Client: Which surface of the target does this antibody Fv cover?

Consultant: It lies across the beta strands of archaeal elongation factor 1-beta, where hydrophobic and charged side chains sit together. All structures and outcomes here are computed predictions, and real binding may differ.

Client: The target sequence is: MGDVIVLIRVMPEDVGTDIEAIREEVKKRIPEGVRLRGLETKDIAFGLKAINVVVQMKDGAGGPDAVQQSFEKIPHVQSAEIMDMGLL

The starting Fv is: VH: QVQLVQSGAEVKKPGASVKVSCETSGYTFTSYGYSWVRQAPGHGLEWMGWIGRNPGFTNYAQKLQGRVTMTTDTSTSTAYMELRSLRSDDTAVYYCARSQRFFSKFDYWGQGTLVTVSS VL: DIQMTQSPSSVSASVGDRVTITCRASQGIEKFLAWFQHKPGKAPKLLIYAASNLQSGVPSRFSGSGSGTDFTLTISSLQPEDFATYYCQQGYLLTRTFGQGTRLEIK

Predicted complex (target, then binder):
């Protein structure tokens, strides 16, 4: 297979942030040629949650950085960080 | 020769904690993630969680969330699993396995560590 | 979590028999399924990964098939050393789930 899997952690600004709204924005911002495999909301500490986003794409063009940068622009997102990636 | 060697058996009282080590050799430690799997007597295999190649990423089985912590030490090529607030039903053999995510390829396993929790 | 259901729970078979064990996922997992052999007192042993890929060092009498929700492990000619419990495991997203196991007895 020539696909890559990318794990991106999306962090909200604070504990009061509407996580479901961010999850919906992530779904809307999946670029053409990128497949959303799933999302998982994970408790980090003291009520703060993160959204783990798993995407799949062809190796090479457009890349994980474009997806990460798209997620950083979601309202009320503090950061979006590539946590891991690997070939299938 | 890929090898995962686990720490020895432990006997614990309810409420205590246990930390099992999994020392690896024969490959590049940081090229893999590590899963922990346990088997209680008379039961099947139960996946406990995973720590990825980036140690900031962990994912635990829902029933263990809040009680388990998985870590790695790259300087010693060792993975760790700590289970807190032990109960009698945590009595099990605990295994580490190196893993490639997305293929369910747990190709090498440690020998197992028996943890007995009894009053 | 994705639940994995194995069938049968146990099977008795003779040396030389063809044995088939099935595994069903509660939702589609594509081909992200593995099969393990587990004998008492030993670590589990990977047999099949990605539904159909034979792990290095595993005898060719073992094979896997399926995709989506329905998967099969086949032992084409049962040998005495194949007495064990067999587990399927899904690895579709961030969690892993084992089936409840199938105990294979040689008779």
């Amino acid at each position: 297979m020539g696909d890559v899997i990318v794990l991106i952690r999306v962090m909200p600004e604070d504990v009061g942030t509407d996580i479901e709204a961010i999850r919906e924005e992530v779904k809307k911002r999946i670029p053409e040629g990128v497949r959303l495999r799933g999302l998982e909301t994970k408790d980090i500490a003291f009520g703060l949650k993160a959204i783990n986003v798993v995407v799949q794409m062809k190796d090479g063009a457009g890349g994980p950085d474009a997806v990460q940068q798209s997620f950083e622009k979601i309202p009320h997102v503090q950061s979006a960080e590539i946590m891991d990636m690997g070939l299938l | 020769q890929v090898q995962l060697v686990q720490s020895g058996a432990e006997v614990k009282k309810p409420g205590a904690s246990v930390k099992v080590s999994c020392e690896t050799s024969g490959y590049t430690f940081t090229s893999y993630g590590y899963s922990w799997v346990r088997q209680a007597p008379g039961h099947g295999l139960e996946w406990m969680g995973w720590i990825g190649r980036n140690p900031g990423f962990t994912n635990y089985a829902q029933k263990l969330q809040g009680r388990v912590t998985m870590t790695t030490d790259t300087s010693t090529s060792t993975a760790y699993m700590e289970l807190r607030s032990l109960r009698s039903d945590d009595t099990a053999v605990y295994y580490c396995a190196r893993s490639q995510r997305f293929f369910s390829k747990f190709d090498y396993w440690g020998q197992g560590t028996l943890v007995t929790v009894s009053s | 979590d994705i639940q994995m259901t194995q069938s049968p729970s146990s099977v008795s078979a003779s040396v030389g028999d063809r044995v088939t064990i099935t595994c069903r996922a509660s939702q589609g997992i594509e081909k992200f399924l593995a099969w393990f052999q587990h004998k008492p007192g030993k670590a589990p042993k990977l047999l099949i990964y990605a539904a159909s890929n034979l792990q290095s060092g595993v005898p060719s009498r073992f094979s896997g098939s399926g995709s989506g929700t329905d998967f099969t492990l086949t032992i084409s000619s049962l040998q005495p050393e194949d007495f064990a419990t067999y587990y399927c495991q899904q690895g579709y997203l961030l969690t892993r789930t084992f089936g409840q196991g199938t105990r294979l007895e040689i008779k």

I number each chain sequentially and mark binder residues HC for heavy chain or LC for light chain. What happens with HC R53Y plus LC Y92D?

Consultant: HC R53, in CDR-H2, forms a salt bridge with target D84 and a hydrogen bond to the M85 backbone. LC Y92, in CDR-L3, hydrogen-bonds to target R35 and rests against R37, with a backbone hydrogen bond there too. The predicted effect is strongly negative. No reliable pose emerges, and this pair alone cannot show which replacement is responsible.

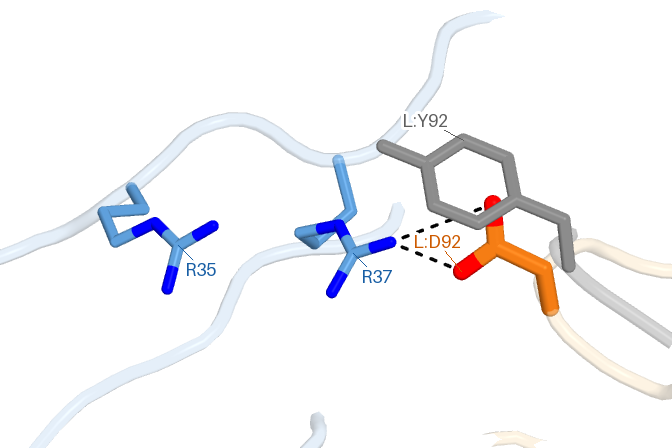
LC Y92D beside target R35 and R37, with the old side chain gray, the new one orange and target residues blue. These views use one predicted model apiece and draw its polar contacts as dashes; the discussion ignores those that don't recur across predictions.

Client: And HC G56D?

Consultant: The glycine grazes target R9 and M83. This mutant comes out level with the start, which remains our reference, the best design so far. The aspartate gains a backbone hydrogen bond with target R9, apparently to little benefit.

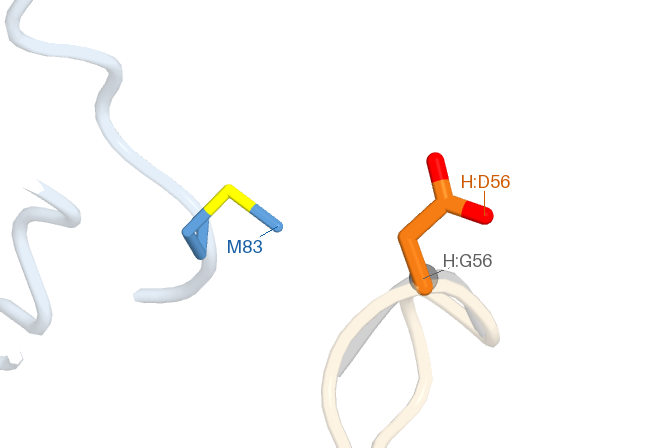
HC G56D near target M83.

Client: What does LC Y92D do alone?

Consultant: It removes the tyrosine that engages target R35 and R37, and the mutant falls far behind in the prediction, with no dependable pose. A negative charge seems a poor substitute for the ring, even beside arginines.

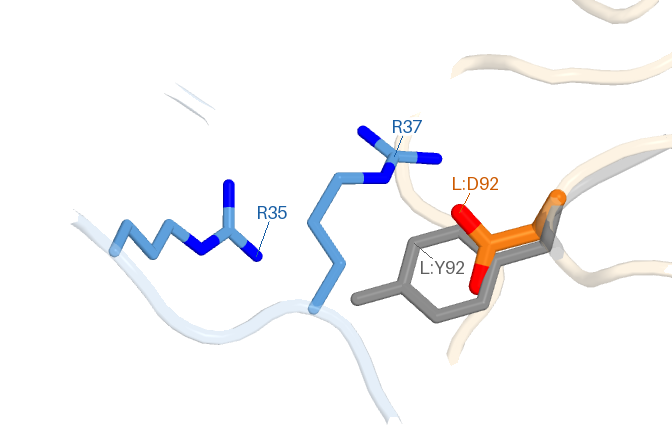
LC Y92D laid onto the reference pose, with target R35 and R37.

Client: How about LC Y92F with LC L93K?

Consultant: Next to that tyrosine, LC L93 nestles against target R37, G38 and V54. The predicted effect is strongly negative, and the pose is uncertain. The lost hydroxyl could matter, as could a positive lysine near target R37.

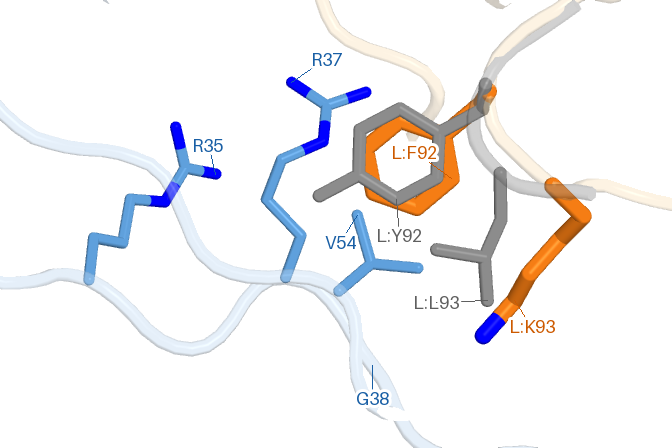
LC Y92F and L93K laid onto the reference pose, with target R35, R37, G38 and V54.

Client: What about HC F103W, in CDR-H3?

Consultant: The phenylalanine has no consistent target contact here. The predicted effect is neutral, so the reference stays. Tryptophan reaches target I5 and L88, but HC N54 loses target M83, perhaps cancelling the gain.

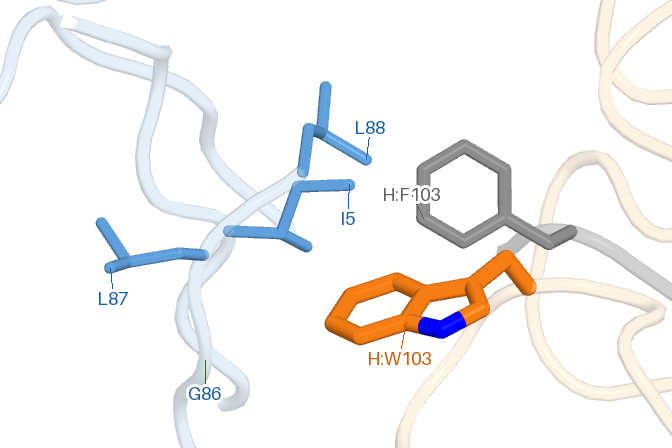
HC F103W with target I5, G86, L87 and L88.

Client: And HC G56I together with LC Y92A?

Consultant: The glycine skims target R9 and M83, while the tyrosine holds R35 and R37. This mutant comes out far behind in the prediction and cannot be placed reliably. Losing the tyrosine is the likelier cause, though it is not isolated here.

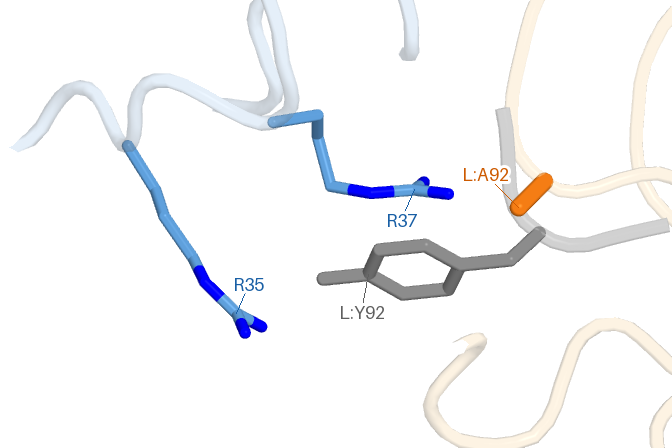
LC Y92A with target R35 and R37.

Client: What do HC Q100L and HC R101S do?

Consultant: HC Q100 has no stable contact, and HC R101 only brushes target G86. The predicted effect is positive, making this the new reference. The leucine lightly touches target D84, and the serine D84, M85 and G86. Elsewhere, HC W50 meets target D84, HC F102 gains a backbone hydrogen bond to it, and HC F103 reaches target V54. Some contacts go, including HC N54 with target M83. The benefit may come from the loop settling differently.

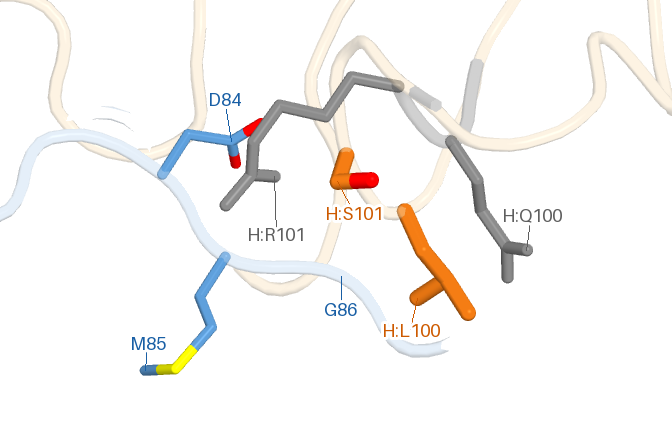
HC Q100L and R101S with target D84, M85 and G86, the old binder laid onto the new pose.

Client: From there, HC R53G with HC F103N?

Consultant: The arginine holds target D84 and M85, and the phenylalanine now lies against I5 and V54. The mutant comes out behind in the prediction. Neither new residue keeps a steady contact, so both losses may contribute.

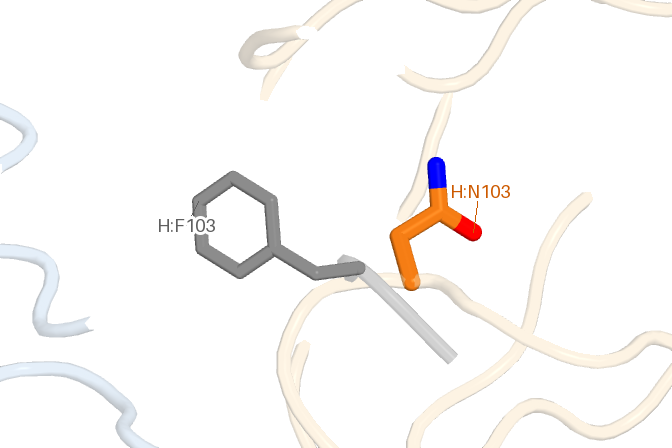
HC F103N, the old binder laid onto the new pose, with no target residue close enough to draw.

Client: What about HC F103W in this reference?

Consultant: The phenylalanine starts out against target I5 and V54. The mutant comes out ahead in the prediction and becomes the reference. Tryptophan spans target I5, L7, V54 and D84. Since the same replacement is neutral in the starting design, the altered loop probably positions the larger ring to cover this mostly hydrophobic patch.

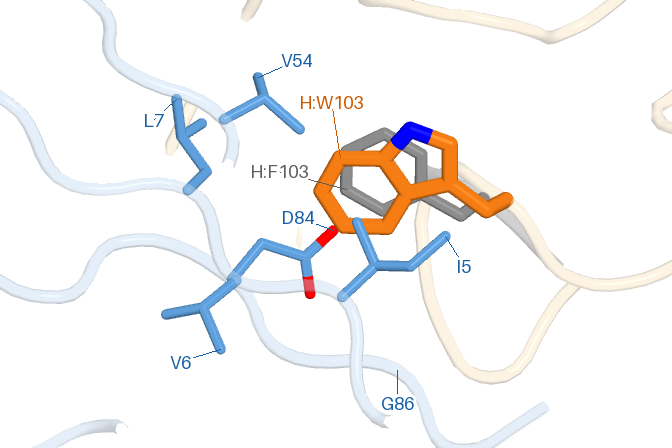
HC F103W with target I5, V6, L7, V54, D84 and G86.

Client: And HC P55N plus HC F102A?

Consultant: The proline makes no lasting contact, and the phenylalanine bonds to target D84 through its backbone. The predicted effect is positive, and both replacements carry forward. Alanine keeps that bond, which needs no ring, while asparagine hydrogen-bonds to the target M83 backbone. HC W103 also reaches target V6, M85 and G86, possibly because its smaller neighbour leaves room.

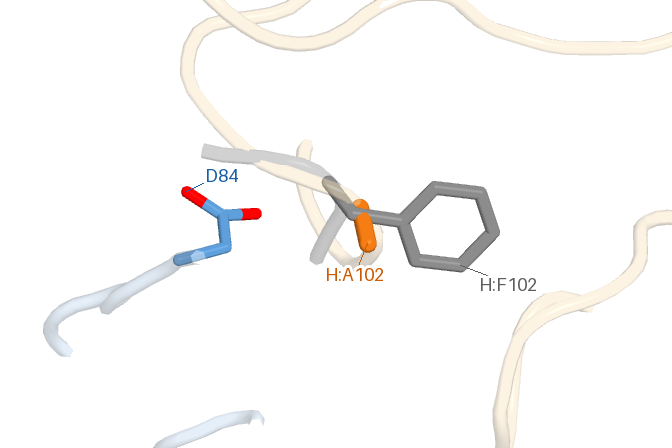
HC F102A with target D84.

Client: How does HC R53H with LC F32W fare?

Consultant: The arginine bonds to target D84 and M85, and LC F32, in CDR-L1, sits against target I5, R37 and L88. The pair lands behind in the prediction. Histidine hardly reaches target D84, and tryptophan keeps only L88. A lost salt bridge and a poorly fitting ring are both plausible causes.

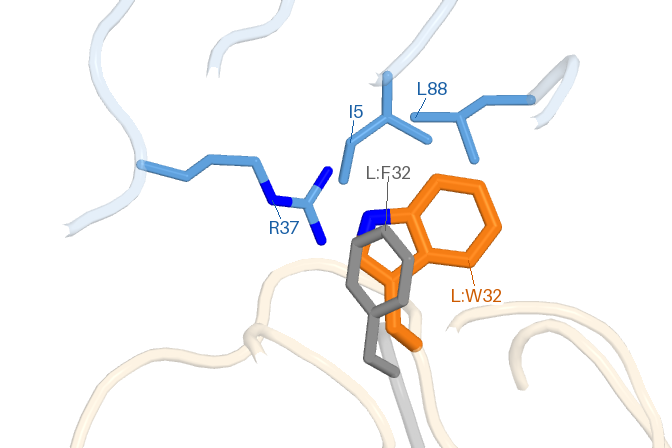
LC F32W with target I5, R37 and L88.

Client: What about HC R53K with HC N54I?

Consultant: The arginine has those same bonds to target D84 and M85, while the asparagine now lacks a steady partner. This mutant comes out ahead in the prediction and takes over as the reference. Lysine preserves both bonds, and isoleucine lies along target I82, M83 and D84. The added packing is a plausible explanation, although neither replacement is seen alone.

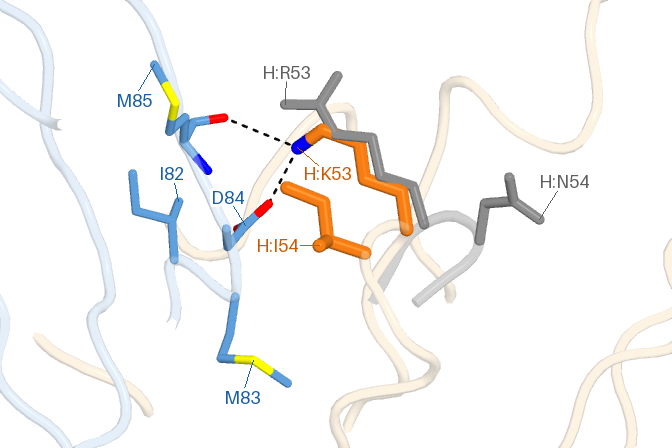
HC R53K and N54I with target I82, M83, D84 and M85, the old binder laid onto the new pose.

Client: And HC K53R with LC L93T?

Consultant: The lysine engages target D84 and M85, and the leucine covers R37, G38 and V54. The predicted effect is negative. Arginine keeps only the bond to target M85, threonine has no stable contact, and LC E30 loses a salt bridge to target R37. Arginine serves in earlier references, so I suspect the shorter, more polar threonine.

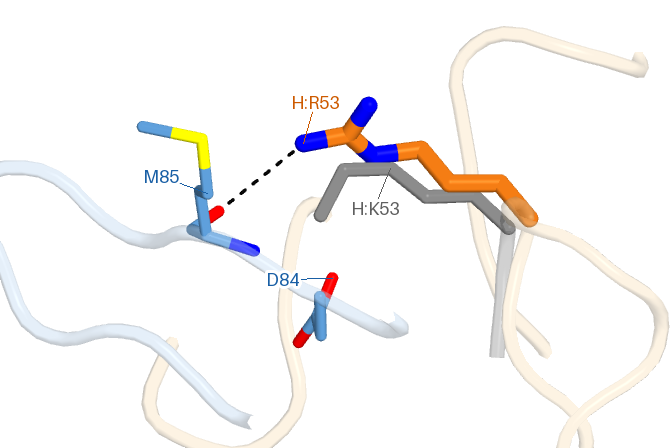
HC K53R with target D84 and M85.

Client: What happens with HC F57M and HC S101F?

Consultant: HC F57 rests on target L7, N52 and M83, and the serine just brushes D84, M85 and G86. The prediction puts this mutant far behind. Methionine keeps target L7 and M83. The new phenylalanine takes target I5, L7, V54 and D84, while HC W103 loses target I5 and V6 and HC A102 loses its backbone bond. The two rings may be competing for one patch.

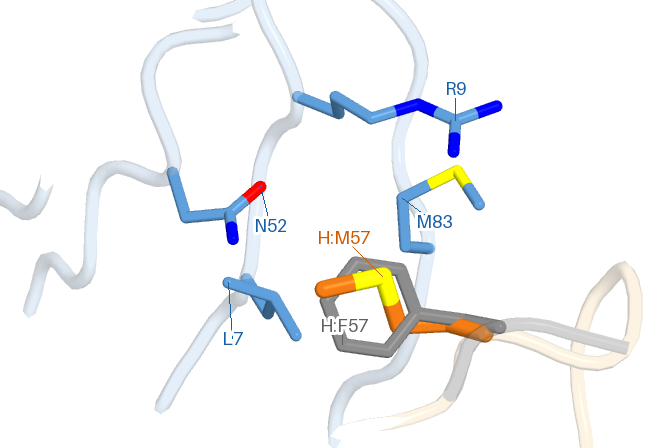
HC F57M with target L7, R9, N52 and M83.

Client: How about HC W50N with LC Y92D?

Consultant: The tryptophan leans on target D84, and the tyrosine lies against R37 with a backbone hydrogen bond. Here the predicted effect is negative. Asparagine makes no steady contact, while aspartate forms a salt bridge with target R37. That charge pair apparently cannot make up for losing both aromatic side chains.

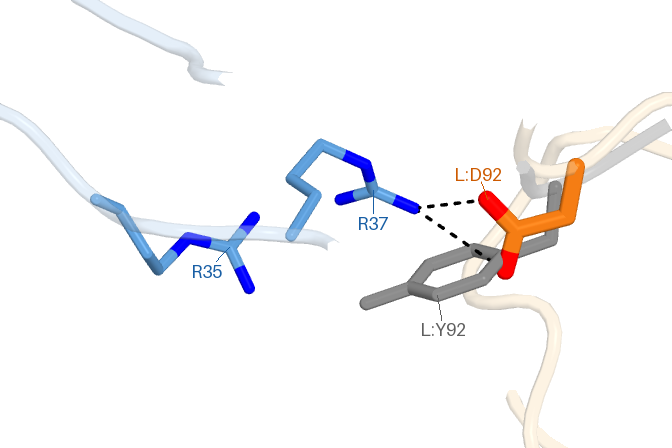
LC Y92D with target R35 and R37.

Client: And HC L100D with LC L94T?

Consultant: HC L100 grazes target D84 and M85, while LC L94 fits among target L7, E40, N52 and V54. The mutant comes out behind in the prediction. Threonine keeps target L7 and N52 and hydrogen-bonds to E40, but loses V54. The aspartate sits near target D84, so like-charge repulsion may add to the reduced packing.

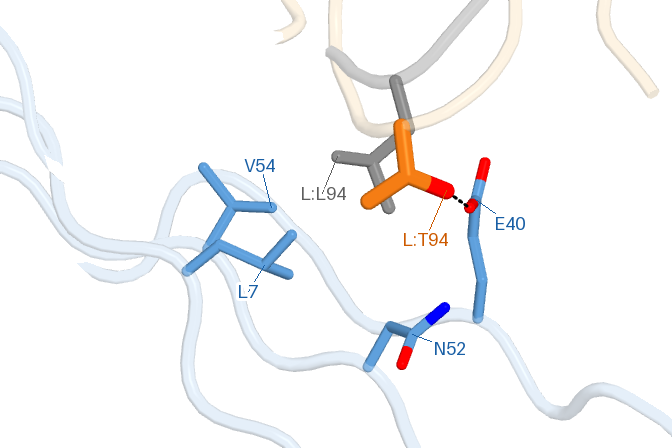
LC L94T with target L7, E40, N52 and V54.

Client: What about HC L100E with LC E30L?

Consultant: HC L100 lightly touches target D84 and M85, and LC E30 forms salt bridges with target R35 and R37. The predicted effect is negative. The new leucine finds no steady partner, the new glutamate skims target D84, and HC W103 loses target V54. Removing an acid beside arginines and adding one beside an aspartate could both be costly.

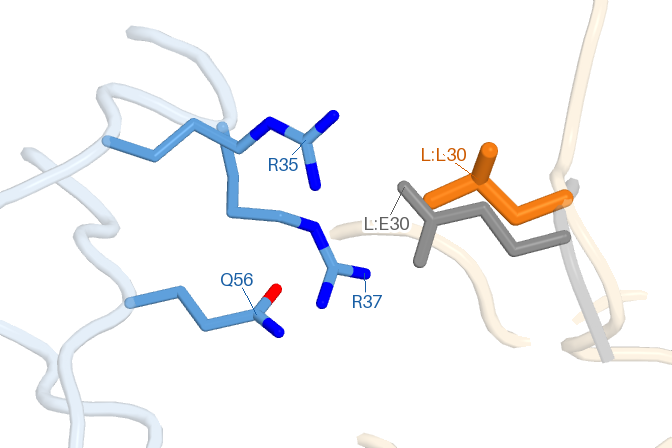
LC E30L with target R35, R37 and Q56.

Client: Which design is best overall?

Consultant: The one carrying HC R53K, N54I, P55N, Q100L, R101S, F102A and F103W, with LC unchanged. It comes out far ahead of the start in the prediction, with a confidently modelled interface.

Its sequence is: VH: QVQLVQSGAEVKKPGASVKVSCETSGYTFTSYGYSWVRQAPGHGLEWMGWIGKINGFTNYAQKLQGRVTMTTDTSTSTAYMELRSLRSDDTAVYYCARSLSAWSKFDYWGQGTLVTVSS VL: DIQMTQSPSSVSASVGDRVTITCRASQGIEKFLAWFQHKPGKAPKLLIYAASNLQSGVPSRFSGSGSGTDFTLTISSLQPEDFATYYCQQGYLLTRTFGQGTRLEIK

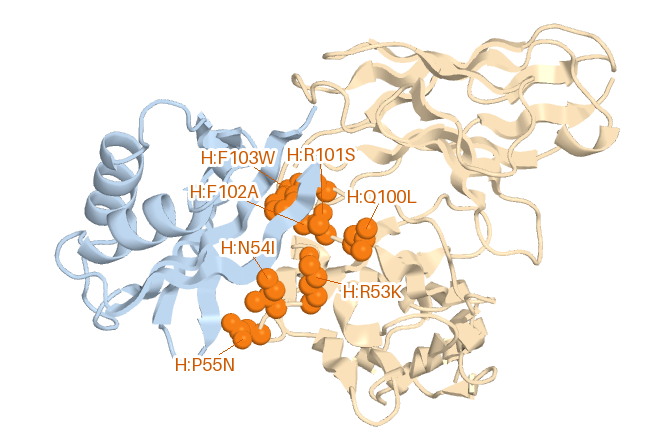
The whole final complex, with the target pale blue, the binder pale orange and side chains that differ from the start as orange spheres.

Client: So what does this target want from a binder?

Consultant: The predictions favor a large aromatic over target I5, L7 and V54, supplied by HC W103 in a loop with leucine at HC 100 and small residues at HC 101 and 102. Along target I82 to M85, they favor a positive side chain at HC 53, a hydrophobic one at HC 54 and a backbone hydrogen bond from HC 102, with HC W50, N55 and F57 packing alongside.

Around target R35 and R37, they favor acidic LC E30 and aromatic LC F32 and Y92, with hydrophobic LC L93 and L94 reaching toward target V54.

The clearest thing to avoid is aspartate in place of LC Y92. With less certainty, because the replacements come in pairs, the predictions also disfavor polar residues at LC 93 and 94, acids at HC 100, loss of charge at HC 53 or LC 30, and a second bulky ring at HC 101.